Researcher: The target is 4-hydroxyphenylpyruvate dioxygenase, or possibly one domain of it, and the binder is a 67-residue minibinder.

Target sequence: MNITNIDHIGIAVINLEKSIKFYEEVLGLKCCKIEEVKDQKARTAFFQIGESKIELLESTDEDGPIGKFIAKRGEGIHHIALKSRNLEESLAELKSKSVKLIDESPRKGADGMDIAFIHPKSANGVLIEMCN

Starting binder: QSFYEEMLEIAKLFDVEDGVAEEIVEDKYRLYEAGEKTNAMKTFLRQSFIAELYPQAEEEAAEAANQ

Where do they meet?

Modeller: The binder's third helix lies across target strands carrying H78, H79, F117 and L127, and beside a helical stretch running from P65 to R73. Its first helix and the following loop meet target I102 and H119, while its second helix reaches target Q40 and K68. Every structure and binding effect here is computed, not measured. Each variant is compared with the parent, the best design so far, and a mutation is kept only if it improves on that parent.

Researcher: Binder E52, in helix 3, rests against target K68. What does E52→Q do to complex formation?

Modeller: Complex formation is predicted to be strongly disfavoured. Q52 still touches K68 and binder S48 gains contact with target P65, but the salt bridges from binder R46 to target D103 and binder E58 to target R73 disappear. A negative charge probably suits this lysine- and arginine-rich edge of the target.

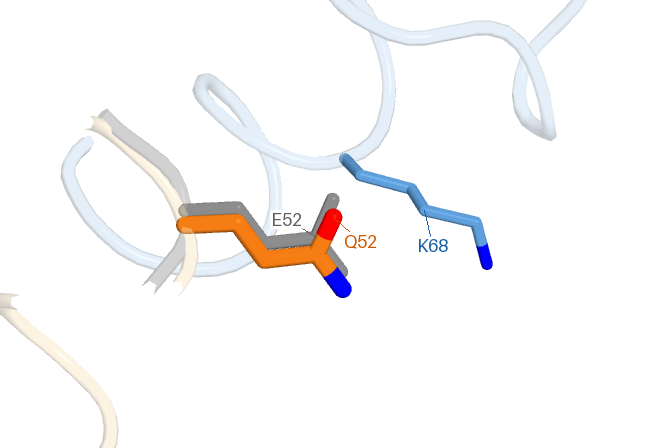
E52→Q beside target K68, with the old side chain gray, the new one orange and target residues blue. These views use one predicted model apiece and draw its polar contacts as dashes; the description keeps to bonds found in a majority of the models.

Researcher: Binder S48, also in helix 3, only grazes target P65 and H78. Does the S48→N variant bind more tightly than the parent?

Modeller: No, it is predicted to bind far less tightly. The variant cannot be placed on the target with confidence, so there are no reliable contacts to explain the drop.

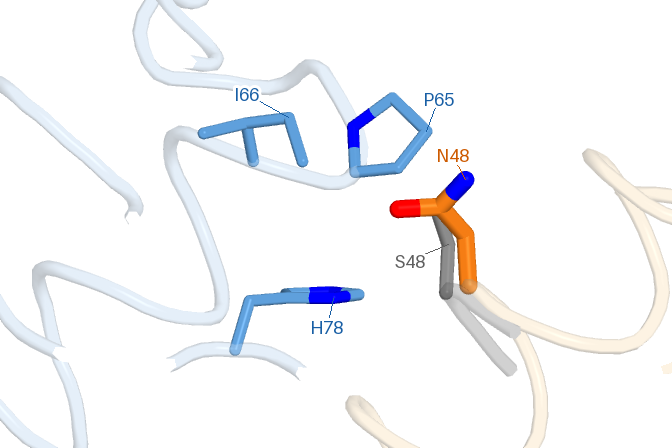
S48→N with target P65, I66 and H78.

Researcher: Binder F14, in the loop after helix 1, sits against target I102, H119 and P120. Is F14→L likely to strengthen binding?

Modeller: No, it is expected to weaken it. Of those partners, L14 keeps only H119. Leucine is hydrophobic too, but seems too small to span the patch that the ring covers.

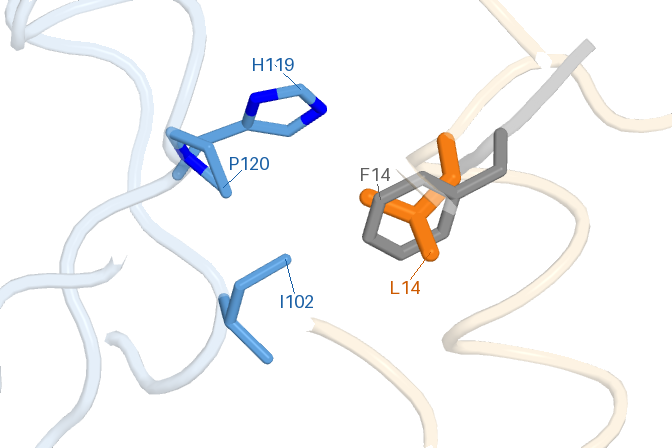
F14→L with target I102, H119 and P120.

Researcher: Binder L13, in helix 1, touches target I102 and hydrogen-bonds through its backbone to target K100 and H119. How does L13→S affect complex formation?

Modeller: It is predicted to be strongly disfavoured. Serine keeps the backbone bonds and adds a hydrogen bond to H119, but loses I102. The extra polar contact apparently cannot replace the hydrophobic packing.

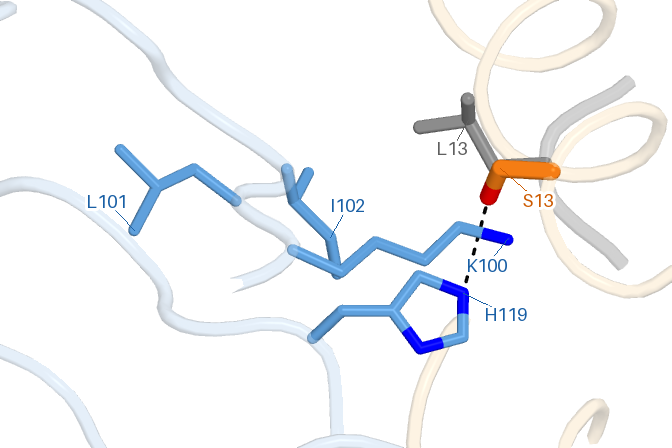
L13→S with target K100, L101, I102 and H119.

Researcher: Binder A40, early in helix 3, lies against target A110. Does A40→T give tighter binding?

Modeller: No, the computed binding is much weaker, and the variant's placement is uncertain. A branched side chain may not fit so close to the target strand, but that is conjecture.

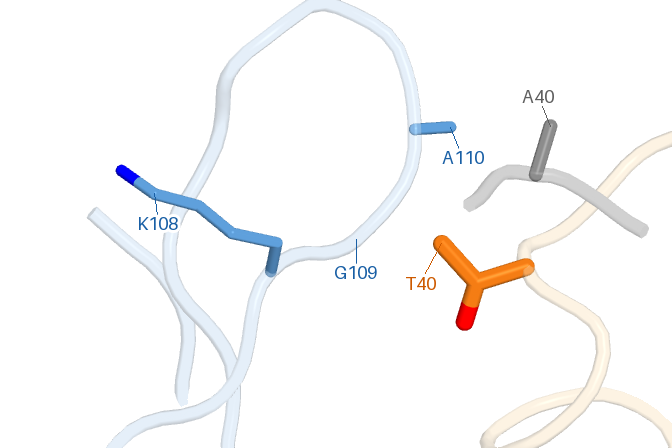
A40→T laid onto the parent's pose, with target K108, G109 and A110.

Researcher: Binder P55, late in helix 3, contacts target K72 and R73. Is P55→I likely to strengthen binding?

Modeller: Yes, that is the prediction, and this variant becomes the parent. I55 keeps both contacts and also reaches target F69, although a few contacts elsewhere are lost. The added hydrophobic packing probably helps, and replacing proline may also steady the helix.

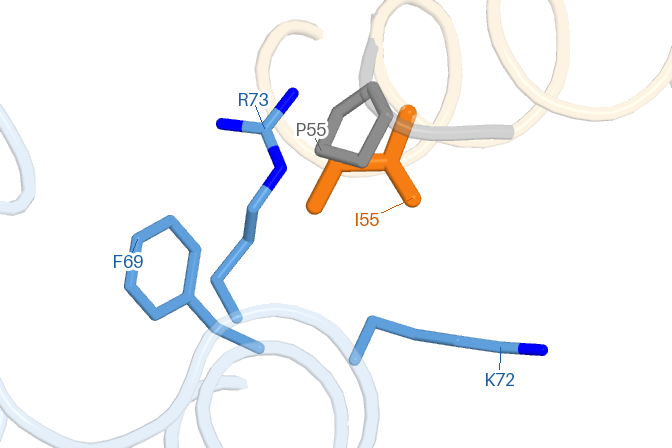
P55→I with target F69, K72 and R73.

Researcher: Binder I50, midway along helix 3, nestles among target I102, F117, P120 and L127. What is the outcome of I50→M?

Modeller: Complex formation is predicted to be disfavoured. M50 loses P120 while keeping the others, and binder R46 comes away from target F117. Branched isoleucine may fill this space better than flexible methionine.

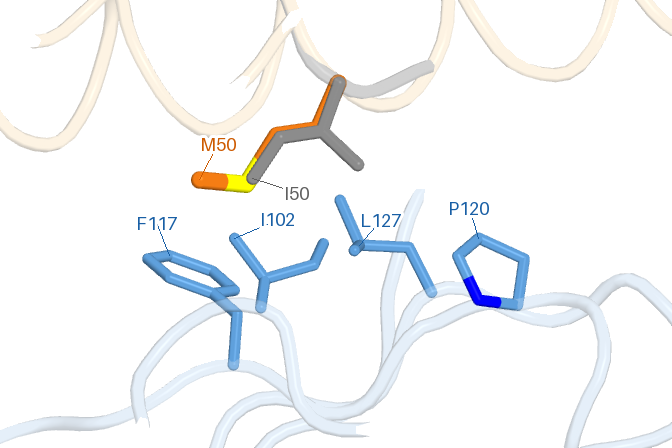
I50→M with target I102, F117, P120 and L127.

Researcher: Binder F14 still covers target I102, H119 and P120. Does the F14→Y variant bind more tightly than the parent?

Modeller: No, far less tightly in the prediction. Y14 retains I102 and H119 but loses P120, and new contacts elsewhere do not appear to compensate. The added hydroxyl may keep the ring from seating in this largely nonpolar patch.

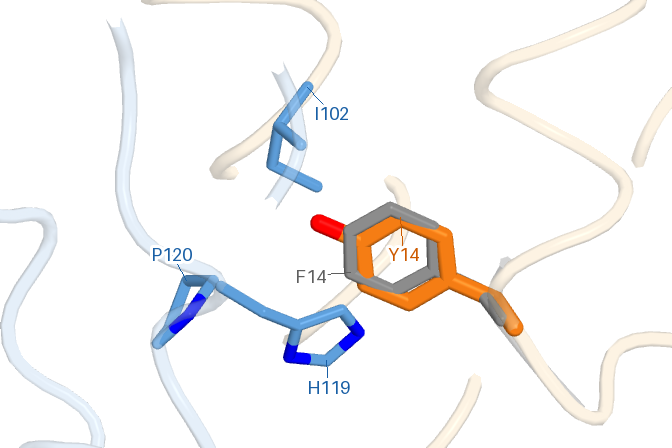
F14→Y with target I102, H119 and P120.

Researcher: Binder A34, in helix 2, hardly reaches target D39. Is A34→K likely to strengthen binding?

Modeller: No, it is predicted to be about neutral, so alanine stays. K34 is just as marginal a neighbour of D39. Opposite charges probably offer little at an exposed edge unless they form a steady pair.

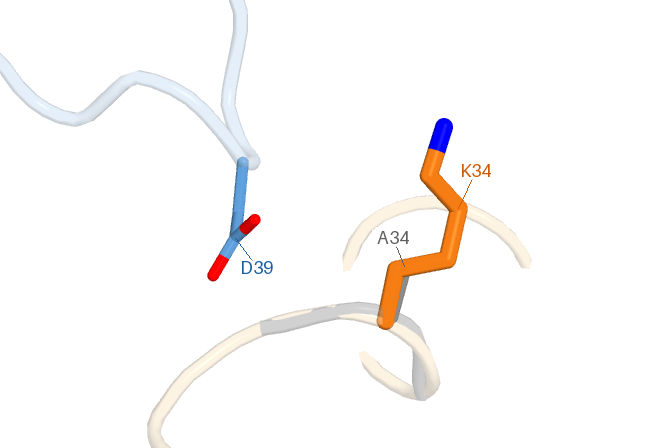
A34→K with target D39.

Researcher: Binder Q47, in helix 3, hydrogen-bonds to target H79 and E129 and lies against H79 and F117. What does Q47→K do to complex formation?

Modeller: It is predicted to leave it essentially unaffected. K47 keeps the H79 and F117 contacts, reaches target L127 and forms a salt bridge with E129. The cost of partly burying a charge may cancel those gains.

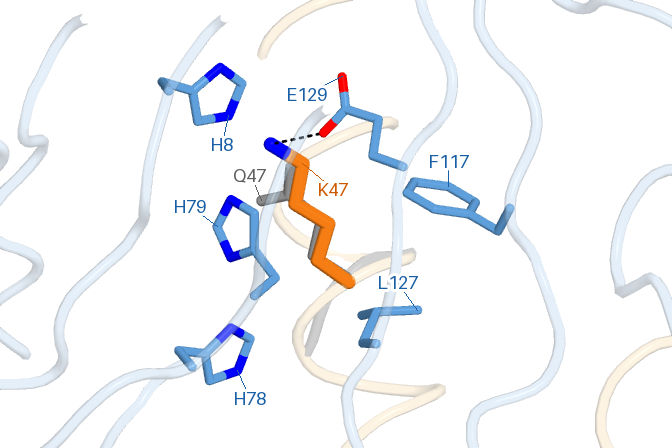
Q47→K with target H8, H78, H79, F117, L127 and E129.

Researcher: Binder N39, near the start of helix 3, rests on target K108 and G109. Does N39→T bind more tightly?

Modeller: No, it is modelled as binding less tightly. T39 only brushes those residues, and binder E6 loses its packing against target R107. Threonine branches close to the backbone and may lack the reach to follow this strand.

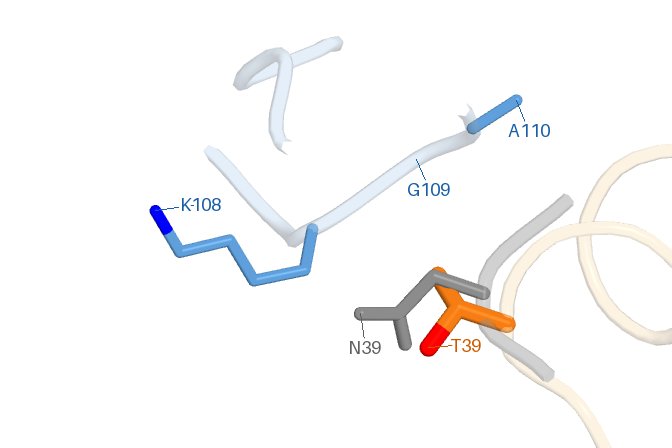
N39→T with target K108, G109 and A110.

Researcher: Back to binder Q47, with its hydrogen bonds to target H79 and E129. Is Q47→T likely to strengthen binding?

Modeller: No, the expected effect is roughly neutral. T47 gives up the hydrogen bonds but still lies against target H79 and F117. Together with the lysine result, this suggests that glutamine's bonds bring little net benefit, perhaps because water satisfies those groups about as well.

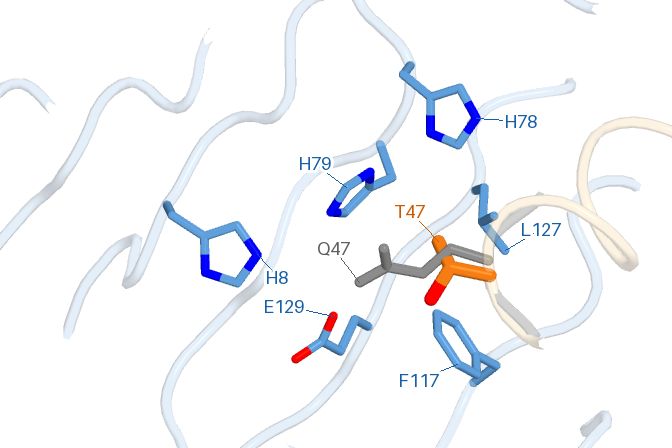
Q47→T with target H8, H78, H79, F117, L127 and E129.

Researcher: Binder A51, in helix 3, touches target F69 in this parent. How does A51→M affect complex formation?

Modeller: It is predicted to be favoured, so M51 joins I55 in the parent. Methionine keeps F69 and extends to target H78 and L127, while binder Q47 also gains L127. The longer side chain probably fills space that alanine leaves empty.

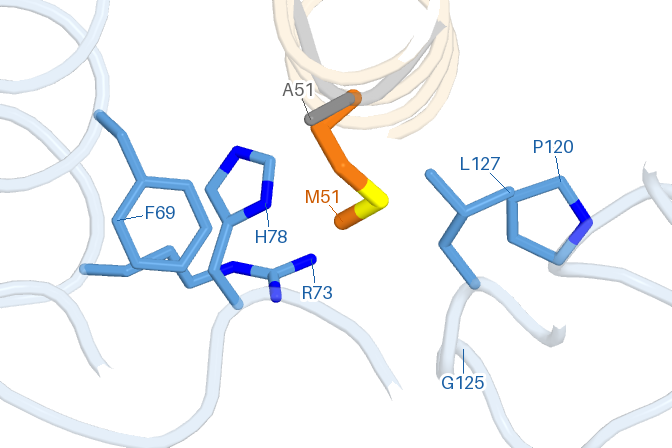
A51→M with target F69, R73, H78, P120, G125 and L127.

Researcher: Binder E36, in the loop before helix 3, has only glancing contact with target D39. Does the E36→K variant bind more tightly?

Modeller: No, it is predicted to bind about as tightly. K36 also stays at the fringe of D39, probably too loosely associated for the charge reversal to matter.

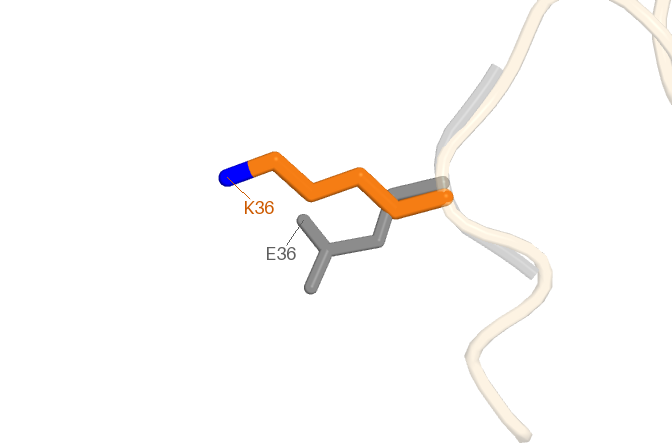
E36→K, with no target residue close enough to be drawn.

Researcher: Binder Y32, in helix 2, just skims target Q40. Is Y32→G likely to strengthen binding?

Modeller: No, it is predicted to weaken it. G32 makes only marginal contact with target D39 and Q40, and binder F14 loses target P120. The effect may be indirect, since replacing a large ring with glycine can loosen a helix and the fold around it.

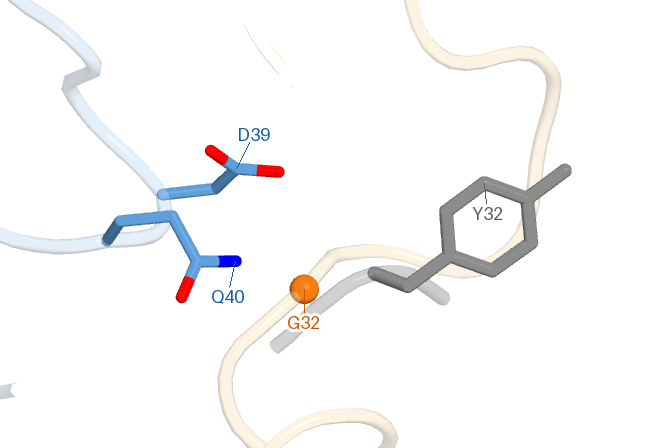
Y32→G with target D39 and Q40.

Researcher: Binder S48 still only grazes target P65 and H78. What does S48→N do to complex formation in the current parent?

Modeller: It is predicted to leave it about unchanged, so serine stays. N48 settles against P65 and hydrogen-bonds to H78, while binder M51 loses H78, which may be an even trade. The same mutation is predicted to be very costly in the starting design. The backgrounds differ by P55→I + A51→M, and neither mutation can be credited alone for the tolerance.

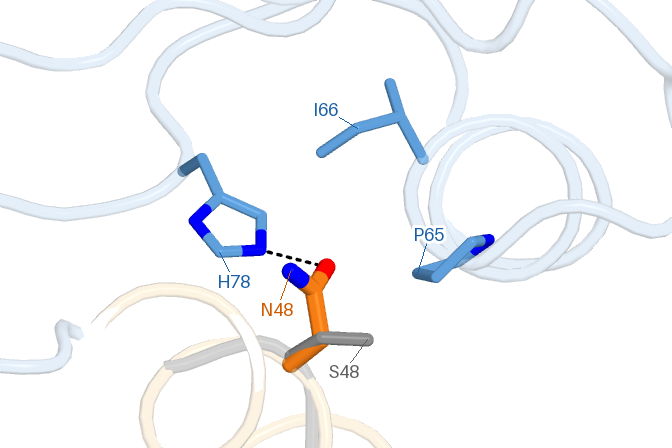
S48→N with target P65, I66 and H78.

Researcher: Binder D27, in helix 2, forms a salt bridge with target K68. Does D27→G bind more tightly than the parent?

Modeller: No, the computed binding is about the same. G27 has no lasting target contact, but binder K28 no longer crowds the like charge of K68 and hydrogen-bonds to the backbone of target P65. Binder L31 also gains packing with target Q40 and K41. These adjustments may offset the lost bridge.

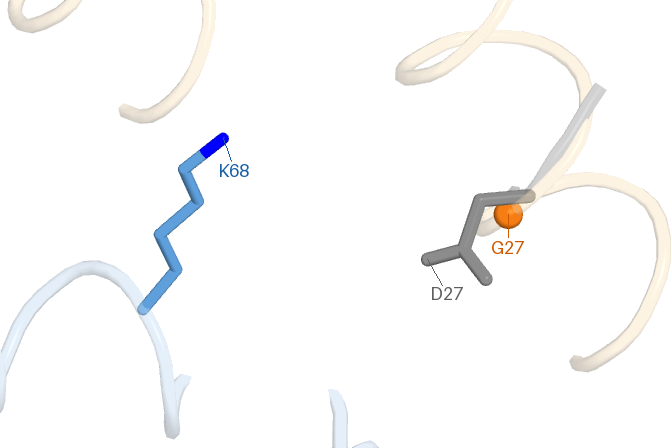
D27→G with target K68.

Researcher: Consider binder F14 again, on target I102, H119 and P120. Is F14→R likely to strengthen binding?

Modeller: No, it is expected to weaken it greatly. R14 finds no stable partner, and neighbouring L13 loses its backbone bond to target H119. Alongside leucine and tyrosine, this suggests that the patch prefers a full-sized, wholly nonpolar ring.

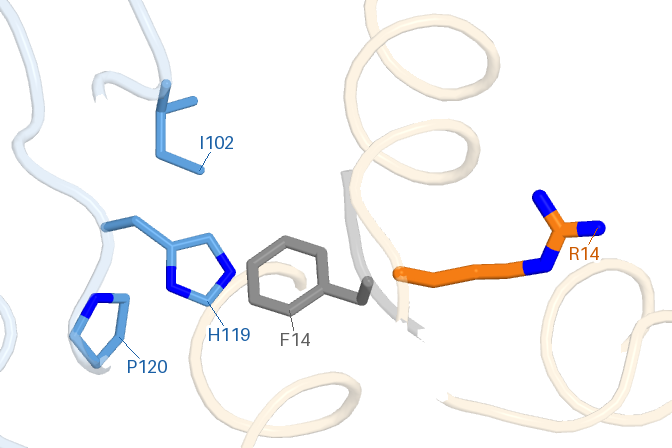
F14→R with target I102, H119 and P120.

Researcher: Binder Y54, in helix 3, lies across target P120, K121 and G125. What is the outcome of Y54→S?

Modeller: Complex formation is predicted to be about unaffected, so tyrosine stays. S54 keeps only P120. The ring's other contacts may be too exposed to contribute much.

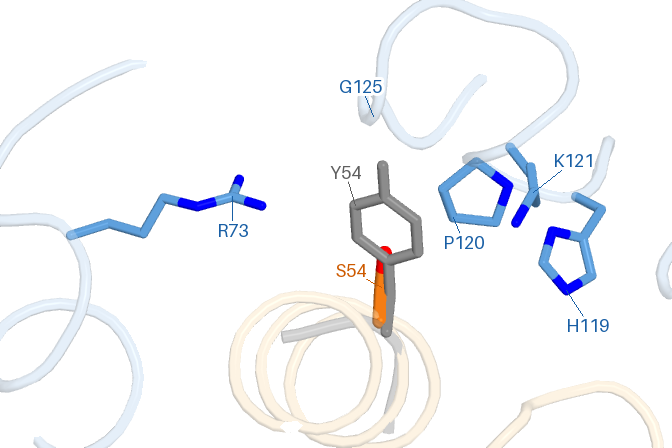
Y54→S with target R73, H119, P120, K121 and G125.

Researcher: Which design comes out best overall?

Modeller: The one carrying P55→I + A51→M. It is predicted to bind better than the start, and its interface is modelled with confidence.

Final binder: QSFYEEMLEIAKLFDVEDGVAEEIVEDKYRLYEAGEKTNAMKTFLRQSFIMELYIQAEEEAAEAANQ

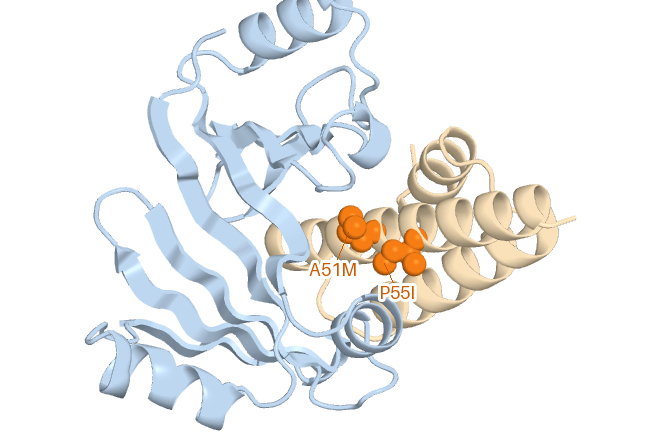
The final complex, with the target pale blue, the binder pale orange and the side chains from P55→I + A51→M as orange spheres.

Researcher: What does this target want from a binder?

Modeller: The predictions favour well-fitted hydrophobic side chains in two neighbouring areas. Around target I102, H119 and P120, they prefer leucine at binder position 13, phenylalanine at 14 and isoleucine at 50. Toward target F69, they prefer methionine at 51, which also reaches target H78 and L127, and isoleucine at 55. Binder F44 sits among target Q40, A42, P65 and I66, though no variant tests it.

Around that core, they favour keeping the binder's small A40, its N39 against the target strand and its acidic E52 near target K68. Binder positions 27, 34, 36, 47 and 54 tolerate the substitutions tried without a predicted gain, and tolerance of asparagine at 48 depends on the background. The changes to avoid, on these predictions, are polar or smaller side chains at 13 and 14, methionine at 50, threonine at 39 or 40, loss of the charge at 52, and glycine at 32, where a residue with little target contact may still support the binder's fold.